Substitutions in a nanobody against a Yersinia gp53-like domain-containing protein

The target is a gp53-like domain-containing protein from Yersinia: MSLFSKRVFTTNDYIRIPDVPGGLIIQIGLIPSLLPYVIGAQAFTWALPIPFPNKLLNASLTTASTATPNSSFANLALNPANVGPVTHLTGFVQNLRTDQSVSVFYIAIGY

The starting nanobody, numbered sequentially along the chain, is: QVQLQESGGGLVQAGGSLRLSCAASEHLSRFAGLGWFRQAPGKEREFVAAIRVYNDTTYYADSVKGRFTISRDNAKRTQYLQMSSLKPEDTAVYYCAATNVFLANRPDLGYGYWGQGTQVTVSS

All structures and binding effects here come from computation, and none has been measured.

The first candidate is R52->T + L103->D. In the starting nanobody, R52 in CDR2 hydrogen-bonds to target T45, and L103 in CDR3 rests against target Q42. Predicted affinity falls sharply, and the starting design remains the running best. The model cannot place this variant reliably. Losing the hydrogen bond could matter, as could the cost of putting a charged carboxylate where a hydrophobic side chain meets the target.

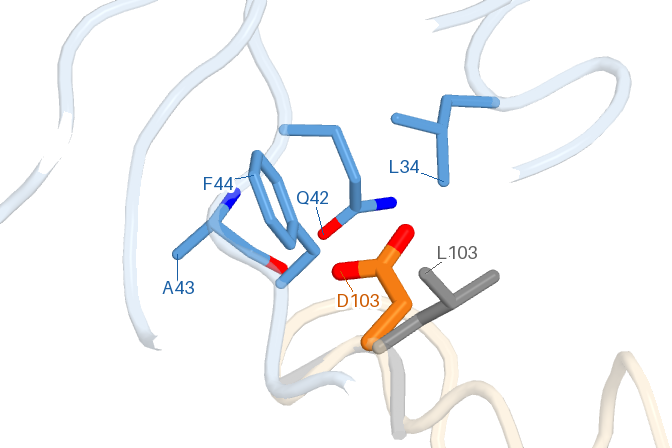
L103->D, with the variant laid onto the earlier pose beside target L34, Q42, A43 and F44; in the close-ups the old side chain is gray, the new one orange and the target blue. Each close-up shows one of several predicted models, with close polar atoms joined by dashes; only those that persist from model to model count as bonds in the text.

Next comes R52->T + N105->R. This again removes the arginine bonded to target T45, while N105 in CDR3 only grazes target A41 and Q42. The pair is predicted to strengthen binding and becomes the running best. T52 makes no consistent contact, but R105 lies along target Q42 and hydrogen-bonds to the backbone of A41, and binder A104 settles against target A43. Arginine's reach probably helps. Since T52 is tolerated here, D103 looks like the main problem in the previous candidate.

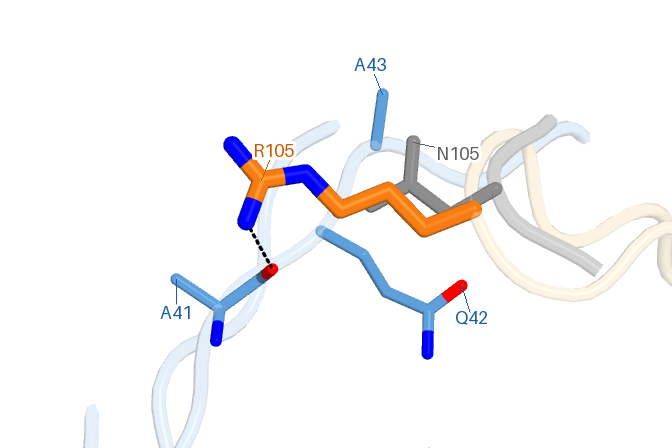
N105->R beside target A41, Q42 and A43.

R30->I + V53->Q + F102->Y + R105->Y alters all three CDRs. R30 brushes target A47, V53 sits against target H88, F102 pairs backbone to backbone with target T45, and R105 holds target A41 and Q42. The predicted effect is strongly negative, so the running best stands. No dependable bound structure emerges. Tyrosine may fit poorly where the flexible arginine lay, but any of the four substitutions could be responsible.

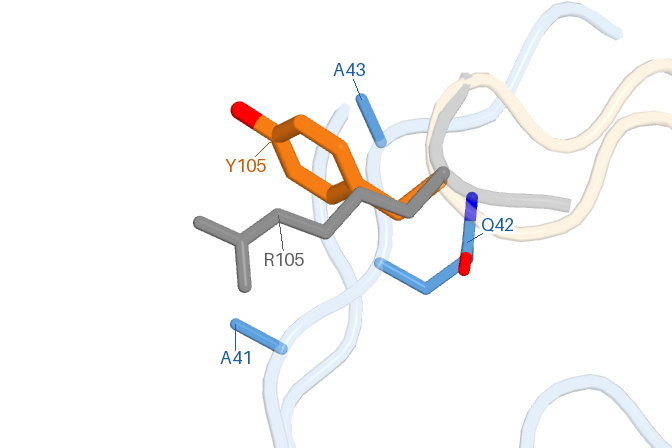
R105->Y beside target A41, Q42 and A43.

A32->V + A104->W enlarges two alanines. A32 in CDR1 nestles against target T45 and W46, while A104 touches target A43 and shares a backbone hydrogen bond with it. This is predicted to diminish binding greatly and is dropped. The model finds no convincing placement. Backbone pairing requires the chains to come close, so extra bulk at either site could hold the nanobody away from the target strand.

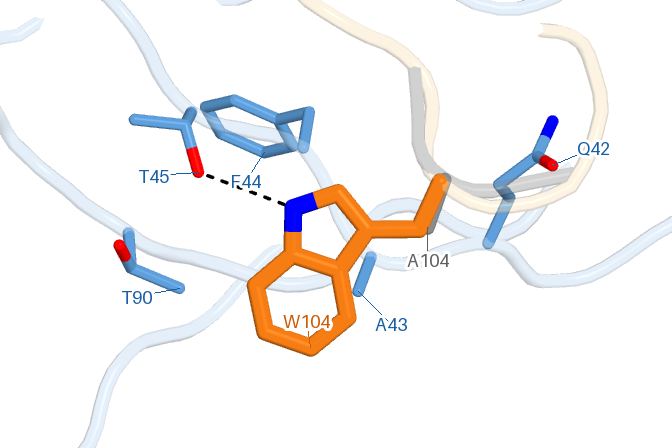
A104->W beside target Q42, A43, F44, T45 and T90.

In N100->R + L103->M, both substitutions are in CDR3. N100 leans on target W46 and pairs with the backbone of A47, and L103 now touches target L34 and Q42. Predicted affinity rises, making this the running best. R100 keeps the asparagine's contacts and adds a side-chain hydrogen bond to the target A47 backbone. M103 touches the same residues as leucine, though binder A104 loses its packing against target A43. The added bond is a plausible source of the gain, but neither substitution is tested alone.

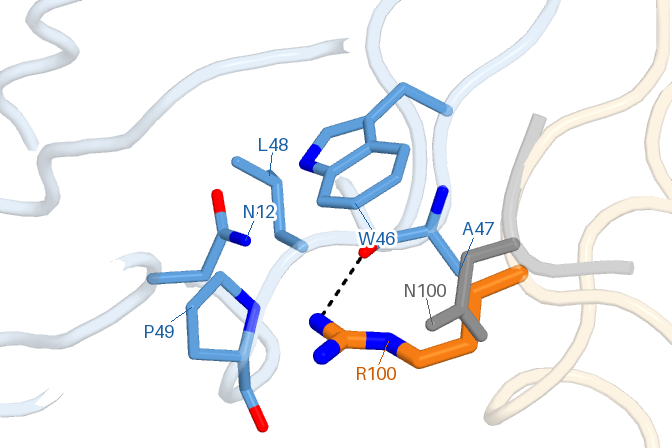
N100->R beside target N12, W46, A47, L48 and P49.

S29->D + F31->W moves to CDR1, where S29 touches target T87 and the backbone of F31 hydrogen-bonds to target H88. Predicted binding is essentially unchanged, and the running best stays. D29 and W31 reproduce those contacts. The bond from position 31 uses the main chain, which may explain why one aromatic side chain can replace another.

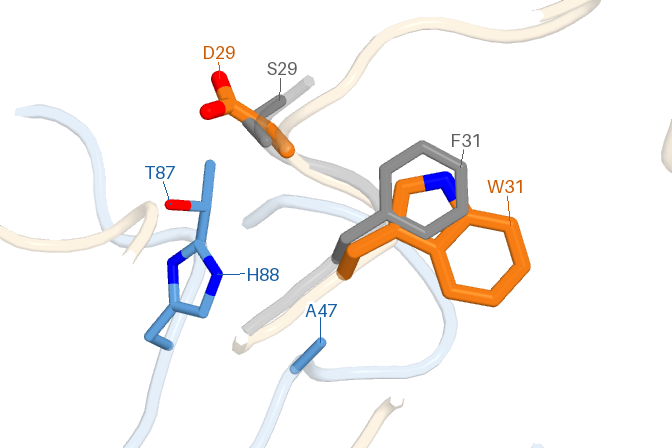
S29->D + F31->W beside target A47, T87 and H88.

F31->E + R100->Y replaces the phenylalanine whose backbone bonds to target H88 and the arginine that engages target W46 and A47. It is expected to hurt badly and is not kept. The bound arrangement becomes too uncertain to read. Glutamate puts a charge in place of a ring that may support CDR1, and tyrosine is unlikely to copy arginine's bond to the target backbone. Either could contribute.

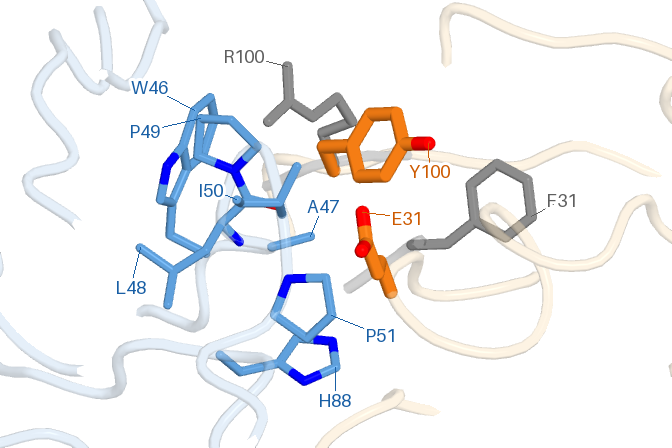
R100->Y + F31->E, with the variant laid onto the earlier pose near target W46, A47, P49 and H88.

The next candidate is R30->Y + R105->T. R30 skims target A47 and P49, while R105 bonds to the target A41 backbone and lies along Q42, bonding to it through its own main chain. The predicted effect is about neutral, leaving the running best in place. Y30 only grazes target A47, T105 hydrogen-bonds to target Q42, and binder Y54 gains contact with target H88. These new contacts may offset the lost ones, and arginine does not appear essential at 105.

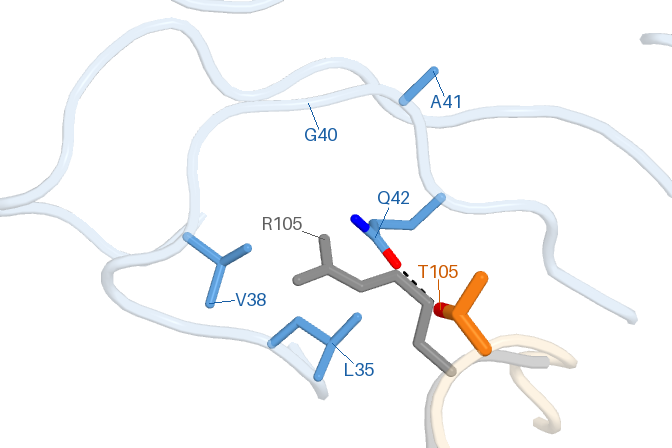
R105->T beside target L35, V38, G40, A41 and Q42.

Y54->R + T57->S + F102->I + R105->N spans CDR2 and CDR3. Y54 rests on target T90, T57 has no regular partner, F102 pairs with the target T45 backbone, and R105 engages target A41 and Q42. Predicted affinity hardly moves, so nothing is carried forward. R54 touches target T45 and H88, S57 stays out of contact, and N105 touches target Q42 without hydrogen bonds. I102 preserves the pairing with target T45, suggesting that this position works mainly through its backbone.

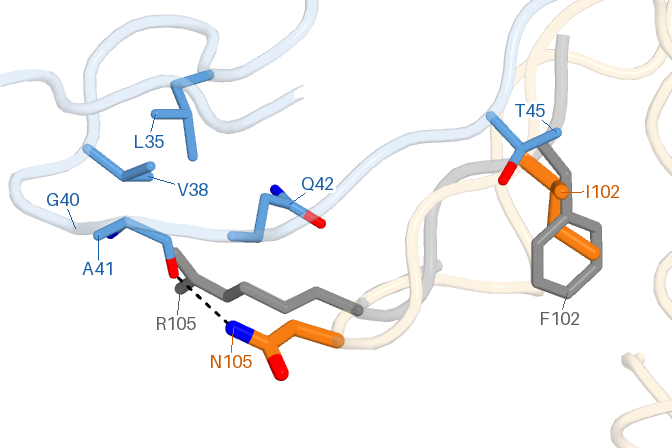
R105->N + F102->I near target A41, Q42 and T45.

A32->S + V101->H changes two residues that meet target W46. A32 also touches target T45, and V101 in CDR3 touches target I31. The pair is predicted to weaken binding severely and is discarded. The model cannot settle on a complex. Both substitutions bring polar groups to a hydrophobic patch, where they may shed water without finding partners, and histidine adds bulk too.

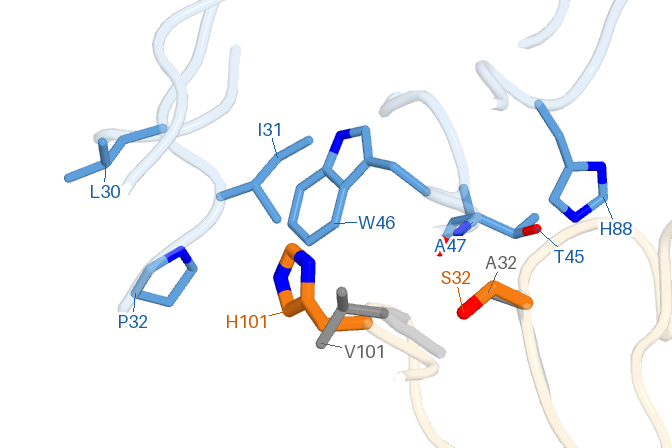
V101->H + A32->S near target I31, T45, W46 and A47.

With S29->E + R100->K, the residues replaced are the serine against target T87 and the arginine against target W46 and A47. This is expected neither to help nor to hurt, and the running best holds. E29 still touches target T87. K100 keeps the contact with target W46 and the backbone pairing with A47, but lacks the side-chain bond. That bond therefore seems dispensable, and a long, positively charged side chain may be what counts.

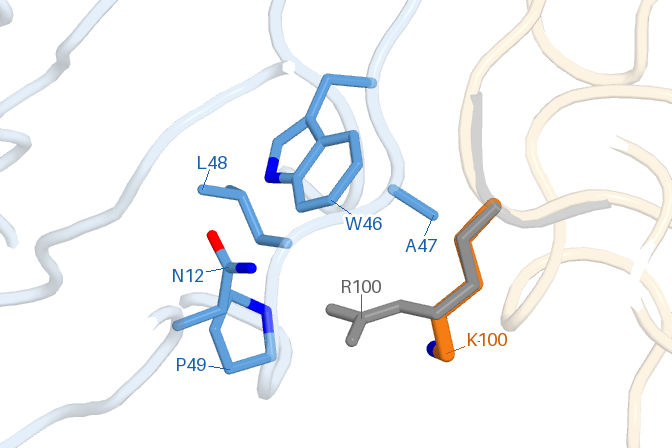
R100->K beside target N12, W46, A47, L48 and P49.

R30->N + F31->I changes neighbors in CDR1. R30 lightly touches target A47 and P49, and F31 makes its backbone bond to target H88. Binding is predicted to diminish steeply, so the pair is set aside. There is no trustworthy complex, and the old contacts do not explain so large a loss. Since tryptophan is tolerated at 31 while the candidates with glutamate or isoleucine fare poorly, an aromatic ring may help shape the loop, though N30 could also be at fault.

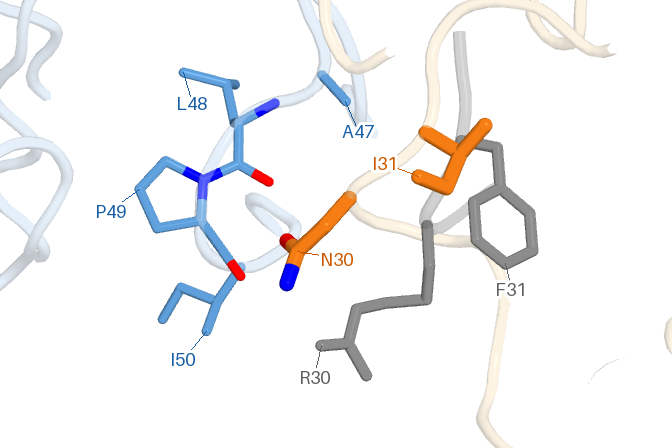
R30->N + F31->I beside target A47, L48, P49 and I50.

S29->H + R105->A enlarges the residue touching target T87 and trims the one engaging target A41 and Q42. Predicted binding stays about level, and the running best is unchanged. H29 reaches target P51 as well as T87, while A105 touches target Q42 without hydrogen bonds. Binder Y54 picks up target H88, and binder V101 picks up target L34. The gains may balance the losses.

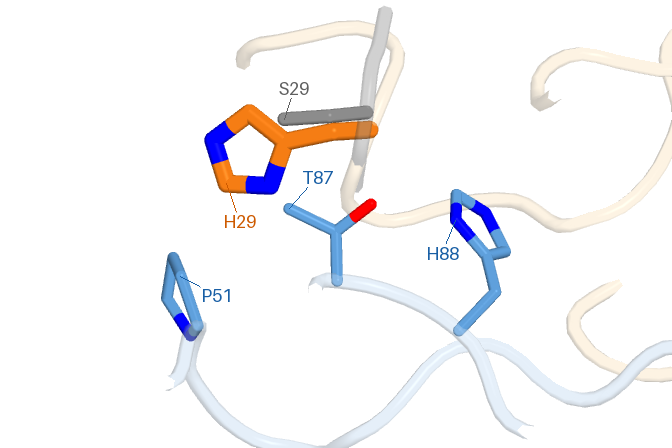
S29->H beside target P51, T87 and H88.

Then comes V101->F + R105->N. V101 sits against target I31 and W46, and R105 against target A41 and Q42. The predicted effect is negative and large, so the running best is retained. F101 keeps valine's partners and adds target L34, and N105 touches and hydrogen-bonds to target Q42, but binder A32 loses target W46. N105 was tolerated in an earlier combination, which points toward phenylalanine. Its ring may wedge the surfaces apart despite touching more of the target.

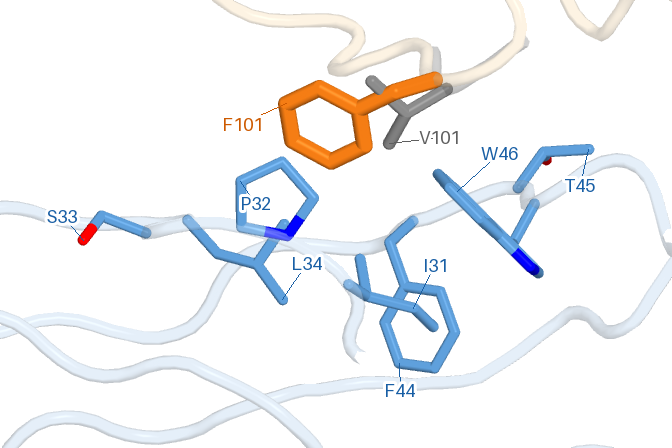
V101->F near target I31, L34, F44 and W46.

T52->N + M103->L replaces a threonine with no lasting target contact and a methionine touching target L34 and Q42. It is predicted to boost binding and becomes the running best. N52 hydrogen-bonds to target T45, as the original arginine did, while L103 keeps target Q42 but not L34. Binder Y54 gains target T45 and H88, and binder A104 regains its packing on target A43. Asparagine may offer a bond that threonine could not reach, although the return to leucine could also contribute.

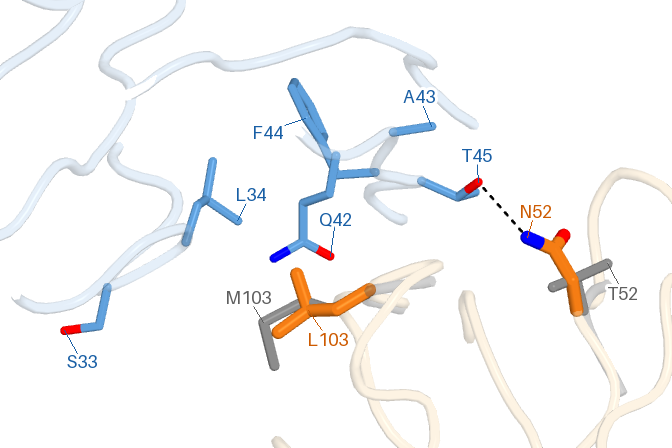
M103->L + T52->N near target L34, Q42, F44 and T45.

S29->Y + Y54->D + V101->I + F102->I touches every CDR. S29 meets target T87, Y54 covers target T45, H88 and T90, V101 sits against target I31 and W46, and F102 pairs with the target T45 backbone. The set is predicted to strengthen binding and takes over as the running best. Y29 lies against target P51 and T87, with a backbone bond to H88. D54 touches target H88 and hydrogen-bonds to T90, while both isoleucines keep their predecessors' contacts.

Elsewhere, binder N52 now nestles against target T45, binder L103 reaches target L35, and binder R105 bonds to the target I39 backbone, though binder A104 loses a backbone bond to target Q42. A better overall fit seems likely, but no single substitution can take the credit.

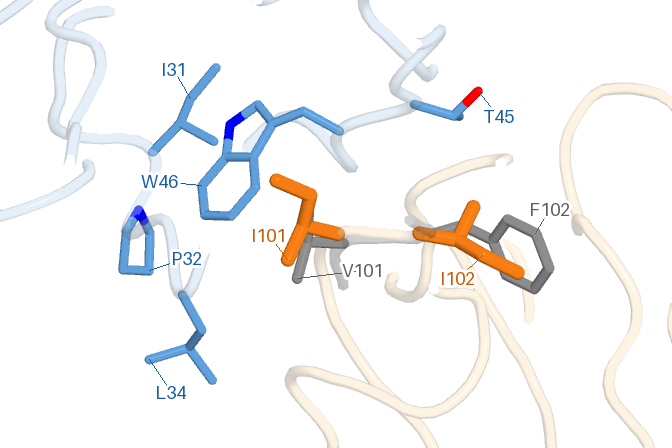
V101->I + F102->I beside target I31, P32, L34, T45 and W46.

I101->Y + G110->L changes the isoleucine against target I31 and W46 and a CDR3 glycine that grazes target L34. Predicted affinity falls a long way, and the running best stays. Y101 adds target P32 and L34 to the old contacts, while L110 makes no consistent contact. As with phenylalanine, the ring at 101 may be too large, though losing glycine's flexibility could also distort the loop.

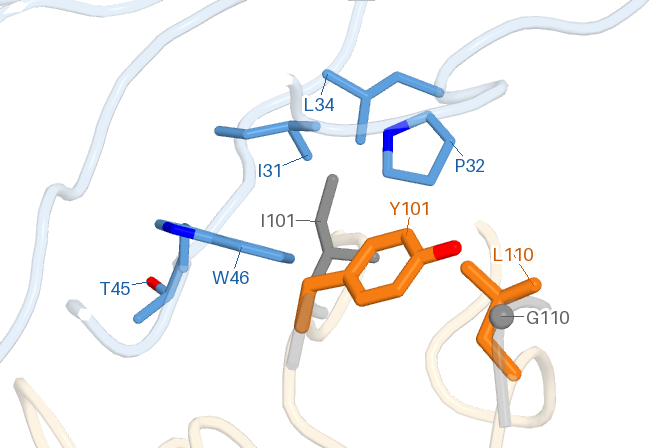
I101->Y + G110->L near target I31, P32, L34 and W46.

The overall best carries S29->Y + R52->N + Y54->D + N100->R + V101->I + F102->I + N105->R relative to the start. It is predicted to bind far more strongly than the starting nanobody, with moderate confidence in the modelled interface. Its sequence is: QVQLQESGGGLVQAGGSLRLSCAASEHLYRFAGLGWFRQAPGKEREFVAAINVDNDTTYYADSVKGRFTISRDNAKRTQYLQMSSLKPEDTAVYYCAATRIILARRPDLGYGYWGQGTQVTVSS

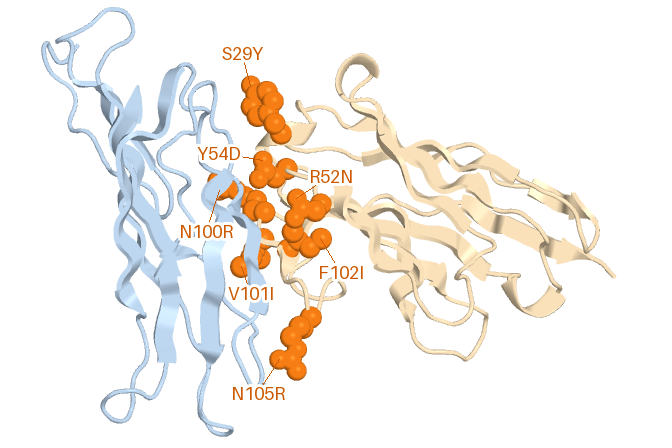
The whole final complex, with the target pale blue, the binder pale orange and side chains that differ from the start as orange spheres.

The predictions favor a CDR3 that runs along the target strand, with binder positions 100, 102 and 104 pairing backbone to backbone with target A47, T45 and A43. They favor arginine or lysine at binder position 100 beside target W46, valine or isoleucine at 101 against target I31 and W46, and leucine or methionine at 103 near target Q42. Binder position 102 accepts phenylalanine or isoleucine, and 105 tolerates several smaller residues, although arginine can reach the target loop backbone.

Outside CDR3, the predictions favor an aromatic residue at binder position 31, alanine at 32, and a hydrogen-bond partner for target T45 at 52. Binder positions 29 and 54 are permissive, with tyrosine and aspartate engaging target P51, T87, H88 and T90 in the best design. The substitutions to avoid, all judged in combinations, are rings at binder position 101, aspartate at 103, non-aromatic residues at 31, and anything larger or more polar than the alanines at 32 and 104.